# Fitting a helical minibinder to a hydrogenase maturation protease

How can a small protein cover greasy side chains while also satisfying the charges and backbone groups among them? That is the problem posed by this site on a hydrogenase maturation protease from Negativicutes. Burying hydrocarbon is generally favorable, but a polar group stripped of water needs a new partner.

Target sequence: MSVIDPVSAPEITVLGVGNIVLRDEGFGVRVVEALQEKYEWPENVQLLDGGTLGMELLRFVSGTKKLLVIDAVAGDTPGKVYRFSGDGVSNHFNEKLSAHEIGIQDVLTVFKFGGHEMPETVVIGAVPENLDAGMELSDTLAARVPELCDMAVKELSDWGVKPQPRK

Starting binder: SEDQEESKKLIDAFLAAEDDKEAGLALIKIGEHMKKFAKKEGLDEKEIDKLYTKLMINARVLLNAYERAQ

Predicted structure:
Amino acid sequence: MSVIDPVSAPEITVLGVGNIVLRDEGFGVRVVEALQEKYEWPENVQLLDGGTLGMELLRFVSGTKKLLVIDAVAGDTPGKVYRFSGDGVSNHFNEKLSAHEIGIQDVLTVFKFGGHEMPETVVIGAVPENLDAGMELSDTLAARVPELCDMAVKELSDWGVKPQPRK
Amino acid sequence: SEDQEESKKLIDAFLAAEDDKEAGLALIKIGEHMKKFAKKEGLDEKEIDKLYTKLMINARVLLNAYERAQ
Repeated sequence: MSVIDPVSAPEITVLGVGNIVLRDEGFGVRVVEALQEKYEWPENVQLLDGGTLGMELLRFVSGTKKLLVIDAVAGDTPGKVYRFSGDGVSNHFNEKLSAHEIGIQDVLTVFKFGGHEMPETVVIGAVPENLDAGMELSDTLAARVPELCDMAVKELSDWGVKPQPRK
Repeated sequence: SEDQEESKKLIDAFLAAEDDKEAGLALIKIGEHMKKFAKKEGLDEKEIDKLYTKLMINARVLLNAYERAQ
């Protein structure tokens, strides 16, 4: 059976995206991993590794009302941190196209043109330094993981979530 | 609206799919609905065409996987 029942799907989603085998491209996933390690989350919040979901994103996001995406973002200064909302979200996704893989932008486009309620979406992230093959973040982006975790907690606090630090 | 209800129905069919054939066919129907809707509403077809292509590629992968499993 599915691990997640659509009837009981959480309304708040924290989604890490990117490819962890391309070093800093996996930054969003690494931040989500850190959030899972640092906090216990209430049942109305799901934290997802988007790099492994593909088409399953349709399933997990269909009940989502508030969406926080954590990603590597375009920019000139490695390690610089950004937050996008509104039109900035679309601009971010347009700069990160895959010809063949279904990503979160594709899911949101399906929802938009299918008449579904669109989740309120925020993107936070950092500018990558190294996109070579490899599993490890650059030192620059590894140093940003705690900051992005704090930003994520702040965003969710604004949405009424208070996760508990793990012992 | 009728278009919104059809879209929901098609997405629900994908979510309820029990095998790769059902999932692949649902993706095809979702893509066709989106193109029809974009044309009908006069929306920017370039963004929809890119998504349509991705959906068809993924649907073909699912349908091929189903055929190989038979």

All structures and binding changes here are computed predictions for each variant's interface, not measurements.

The binder has 70 residues in three helices. Initially, helix 1 runs from target G114 to target L58 and R59, helix 2 meets target M55, V110 and F113, and helix 3 lies along the target's S98–I102 loop and D106. Each mutant is compared with the parent sequence, meaning the best design so far. Residues belong to the binder unless marked as the target's.

## K50I

Is binding to the target worse or better with K50I?

Prediction: Neither; binding is about unchanged. Position 50, on helix 3, makes no lasting contact with the target as lysine or isoleucine, so the new hydrocarbon probably has nothing to cover. The swap is not kept.

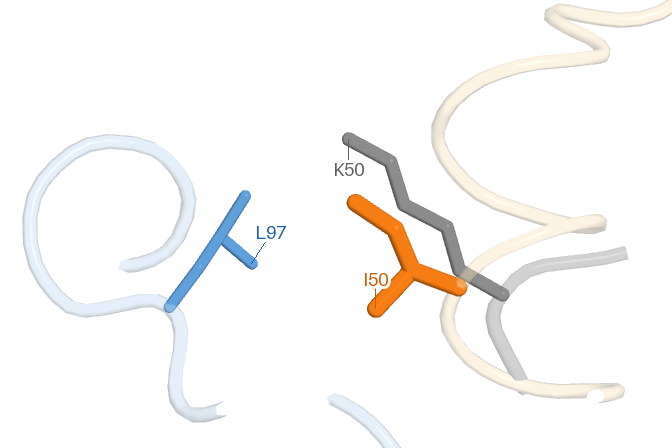
K50I near target L97, with the old side chain gray, the new one orange and target residues blue. Throughout, dashed lines are the polar contacts of just the one model drawn; some don't hold up in repeat predictions, and the text doesn't count them.

## L27F and L55F

Would you expect L27F with L55F to help this binder engage the target?

Prediction: No, engagement seems unaffected. On helix 2, F27 rests against target M55 as leucine does. On helix 3, L55 only grazes target I102, whereas F55 settles against target I102 and V110. The added contact brings the pair no evident benefit, and neither swap is kept.

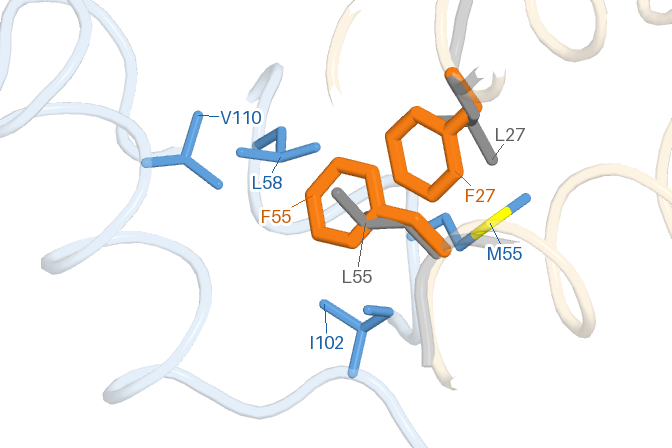
L55F and L27F with target M55, L58, I102 and V110.

## L55E

Could you tell me whether L55E improves affinity for the target?

Prediction: No, expected affinity drops. The parent's leucine brushes target I102, but the mutant cannot be placed reliably on the target. Since phenylalanine is tolerated here, the likely trouble is a charge in greasy surroundings. L55 stays.

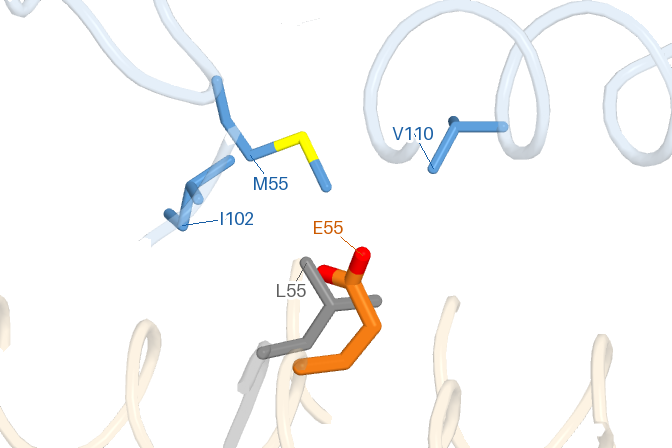
L55E with target M55, I102 and V110.

## L15Y and K50Y

What is your verdict on L15Y with K50Y: tighter, looser or the same binding?

Prediction: Looser. L15, on helix 1, lies against target L58 and R59, and its backbone hydrogen-bonds to that arginine, while K50 has no regular partner. The mutant has no dependable binding geometry. Crowding at position 15 is plausible, though neither tyrosine is tested alone. Both are dropped.

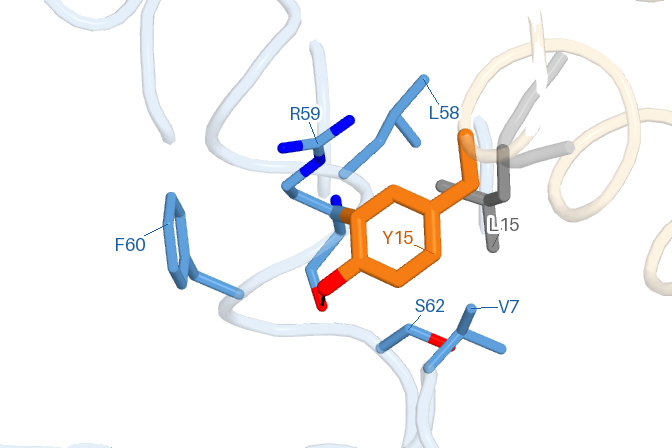
L15Y with target V7, L58, R59, F60 and S62.

## F14Y

Does F14Y make binding worse or better?

Prediction: Neither; it is much the same. On helix 1, F14 touches target M55 and L58, while Y14 retains only the methionine. Elsewhere, L27 loses target M55, A38 and E47 reach target F113, and E47 forms a salt bridge with target K112. Gains and losses may cancel, and F14 stays.

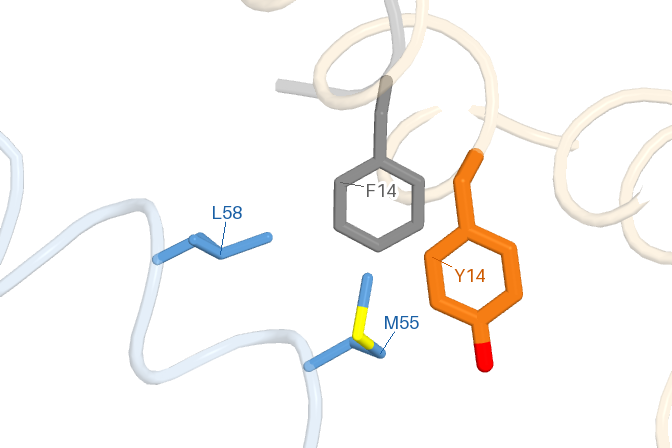
F14Y with target M55 and L58.

## I57V

Should I57V help the binder engage the target?

Prediction: No, engagement looks unchanged. I57, on helix 3, just skims target H100, and valine, one carbon smaller, has no consistent contact. So light a touch probably contributes little. The parent sequence stands.

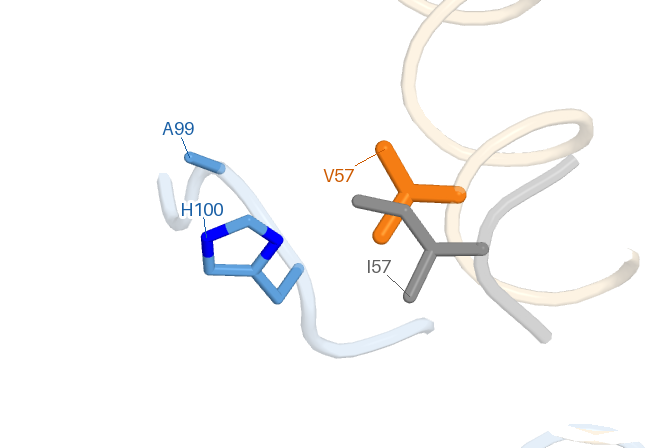
I57V with target A99 and H100.

## E47A

Can you say whether E47A improves affinity?

Prediction: No, computed affinity is steady. Alanine gives up this helix 3 glutamate's glancing contact with target T109. Meanwhile K54 adds contact with target E101, and F14 loses target M55. The carboxylate appears dispensable, but the swap is not carried forward.

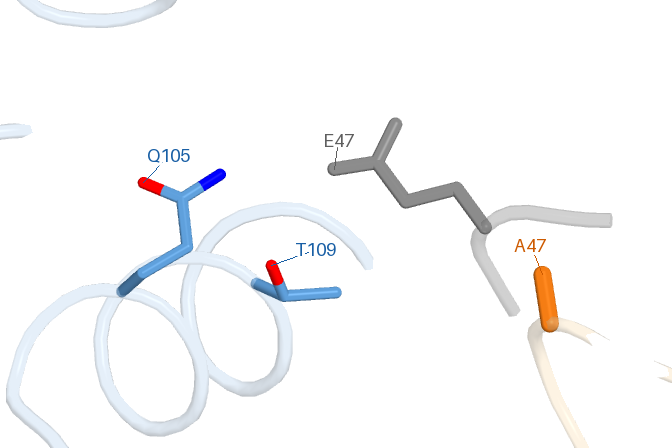
E47A with target Q105 and T109.

## L15D and N58I

Is binding tighter, looser or the same with L15D and N58I?

Prediction: Looser. In the parent sequence, L15 covers target L58 and R59, while N58 on helix 3 touches target M55 and hydrogen-bonds to the backbone of target H100. No trustworthy arrangement emerges for the mutant. Aspartate would bring charge beside a leucine, and isoleucine's side chain cannot hydrogen-bond, so either could be responsible. Both are discarded.

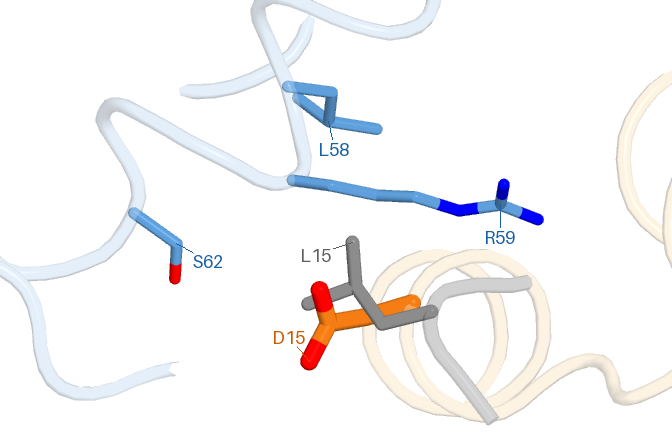
L15D with target L58, R59 and S62.

## K8H

Is binding worse or better with K8H?

Prediction: Better. K8, on helix 1, hardly reaches target H116. H8 lies against that residue and hydrogen-bonds to the backbone of target G114. A compact ring offering both a flat face and polar nitrogens seems to suit this loop better than a flexible lysine. K8H joins the parent sequence.

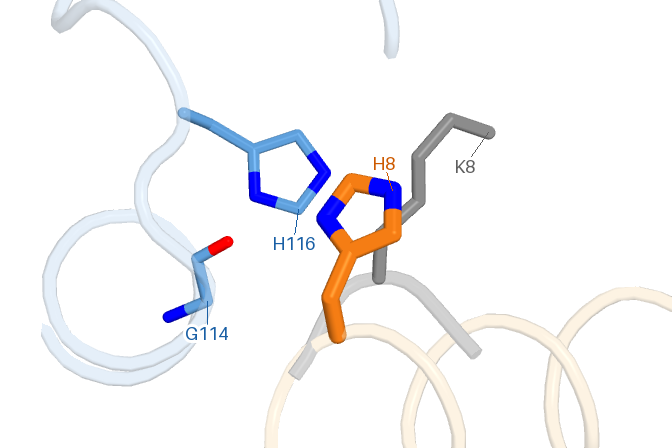
K8H with target G114 and H116.

## T53N

Would you expect T53N to aid engagement?

Prediction: No, it seems to make little difference. Neither polar side chain keeps in touch with the target from this helix 3 position. F14 loses contact with target M55 at no apparent cost. T53 stays.

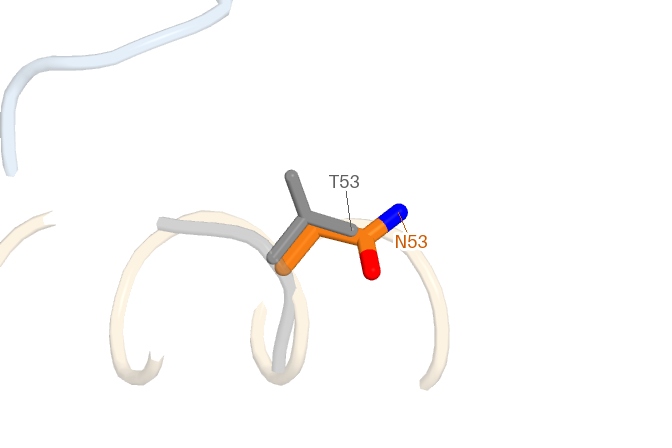
T53N, with no target residue close enough to be drawn.

## L62Y

Could you tell me whether L62Y raises affinity?

Prediction: Yes, modelled affinity improves. L62, on helix 3, has no stable partner on the target, but Y62 leans on target M55 and hydrogen-bonds to target E56. Tyrosine plausibly serves both neighbors, with a ring for the methionine and a hydroxyl for the carboxylate. Elsewhere, Q4 gains target G114, and S7 gains target F113 as I48 loses it. L62Y is carried forward.

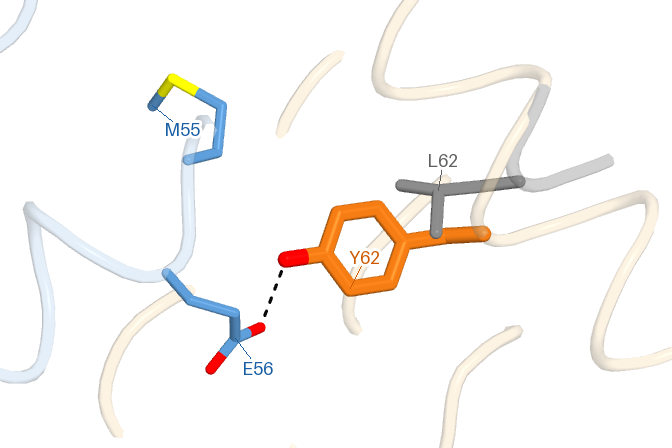
L62Y with target M55 and E56.

## H8Y and L15I

What is the verdict on H8Y with L15I: tighter, looser or the same?

Prediction: Much looser. Y8 keeps target H116 and reaches target I4 and P6, but lacks histidine's hydrogen bond to target G114. Position 15 goes from touching target L58, R59 and S62 to touching only the arginine. Other contacts shift too, with I11 moving from target V110 to target L58. The larger ring may displace helix 1, although the swaps are not separated here. This mutant is set aside.

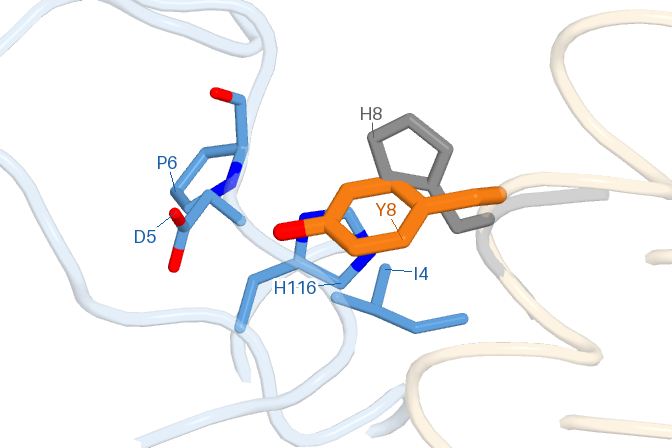
H8Y with target I4, D5, P6 and H116, the old binder laid onto the new pose.

## L15I and F37Y

Is binding worse or better with L15I and F37Y together?

Prediction: Better. I15 retains leucine's contacts with target L58 and S62 but lets go of target R59. On helix 2, Y37 meets target F113 as phenylalanine does. These contacts do not explain the gain, and neither swap can take sole credit. The result does suggest that H8Y is the previous mutant's main liability. Both swaps enter the parent sequence.

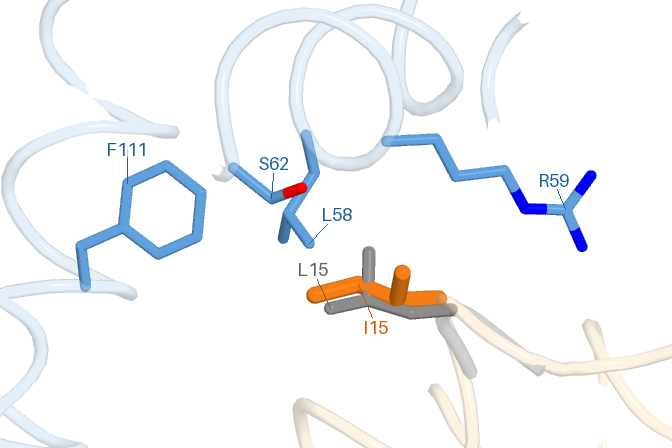
L15I with target L58, R59, S62 and F111.

## H33Q

Do you expect H33Q to help the binder engage the target?

Prediction: Yes, it should help. H33, on helix 2, makes no persistent contact, whereas Q33 lies against target F113. Glutamine is polar, but its flexible chain and flat amide may fit the aromatic ring more easily. H33Q is kept.

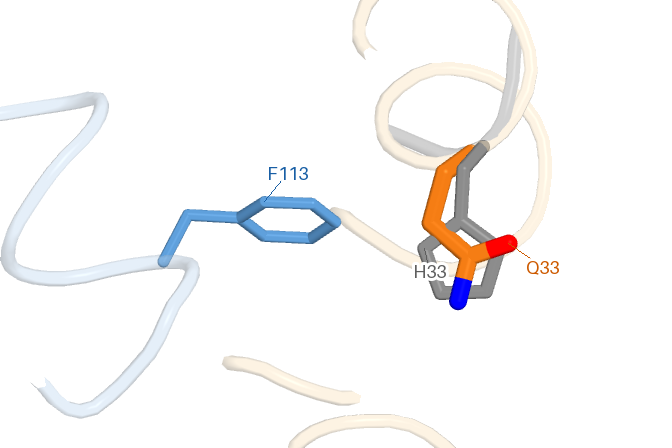
H33Q with target F113.

## N58S

Can you tell whether N58S improves affinity?

Prediction: No, expected affinity holds steady. In the current parent sequence, N58 touches target M55 without its earlier hydrogen bond. The shorter serine only brushes target M55 and I102, and I11 loses target F111. Asparagine appears nonessential here, but it stays.

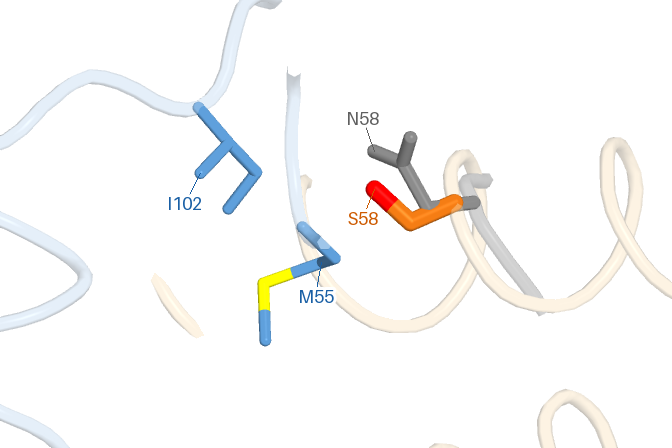
N58S with target M55 and I102.

## F14W

Does F14W give tighter, looser or the same binding?

Prediction: Much looser. Like F14, W14 contacts target M55, L58 and R59 and hydrogen-bonds to the arginine through its backbone, so its own contacts do not explain the drop. However, I11 loses target F111 and Y62 loses target M55. Tyrosine is tolerated in an earlier parent, so perhaps the broader double ring pushes neighboring side chains away. F14 stays.

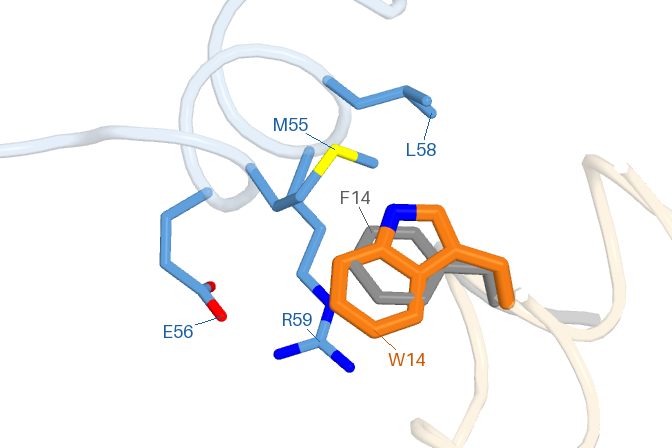
F14W with target M55, E56, L58 and R59.

## K54Y

Is binding to the target worse or better with K54Y?

Prediction: Far worse. From helix 3, K54 runs along target A99 through I102, hydrogen-bonds to the backbones of target S98 and E101, and forms a salt bridge with target D106. Y54 merely rests against target E101 and I102. A neutral hydroxyl probably cannot replace an ammonium group that donates several hydrogen bonds while balancing a negative charge. K54 is retained.

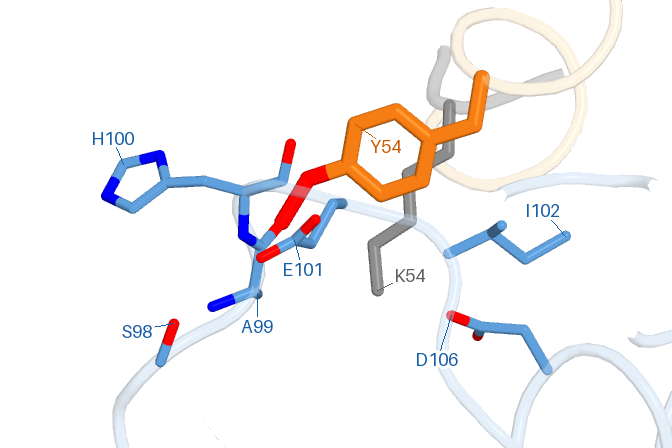
K54Y with target S98, A99, H100, E101, I102 and D106.

## D19T and R68A

Would you expect D19T with R68A to help engagement?

Prediction: No, engagement seems unaffected. Position 19, in a loop, and position 68, on helix 3, lack sustained target contacts before and after. The backbone of A17 gains a hydrogen bond to target R59 without evident benefit. Neither swap is kept.

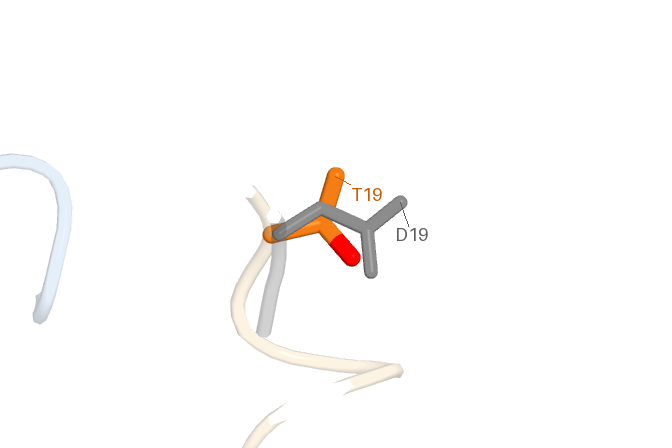
D19T, with no target residue near enough to be drawn.

## The design with K8H, L15I, H33Q, F37Y and L62Y

The best design overall carries these five swaps. It has a confidently modelled interface and is predicted to bind far better than the starting binder.

Final binder: SEDQEESHKLIDAFIAAEDDKEAGLALIKIGEQMKKYAKKEGLDEKEIDKLYTKLMINARVYLNAYERAQ

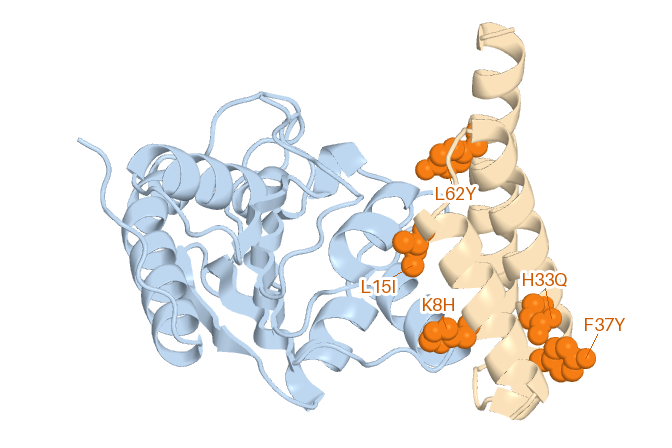
The whole final complex, with the target pale blue, the binder pale orange and side chains that differ from the start as orange spheres.

## What this target wants from a binder

The predictions favor lysine at position 54, where it can pair with target D106 and bond to the neighboring loop's backbone. They also favor rings that combine surface contact with a hydrogen bond: histidine at 8 for target G114 and H116, and tyrosine at 62 for target M55 and E56.

Over the greasy surface formed by target M55, L58, V110 and F111, the favored design places hydrophobic I11, F14, I15, L27 and L55. Glutamine at 33 suits target F113. I15 and Y37 are supported only as a pair, and Y37 is not among the final contacts.

The predictions argue against tyrosine at 54, tryptophan at 14 and glutamate at 55. Tyrosine at 8 and tyrosine or aspartate at 15 are also suspect, though each appears only alongside another swap. Swaps that leave a side chain out of contact with the target, as at 19, 47, 50, 53, 57 and 68, offer no predicted gain.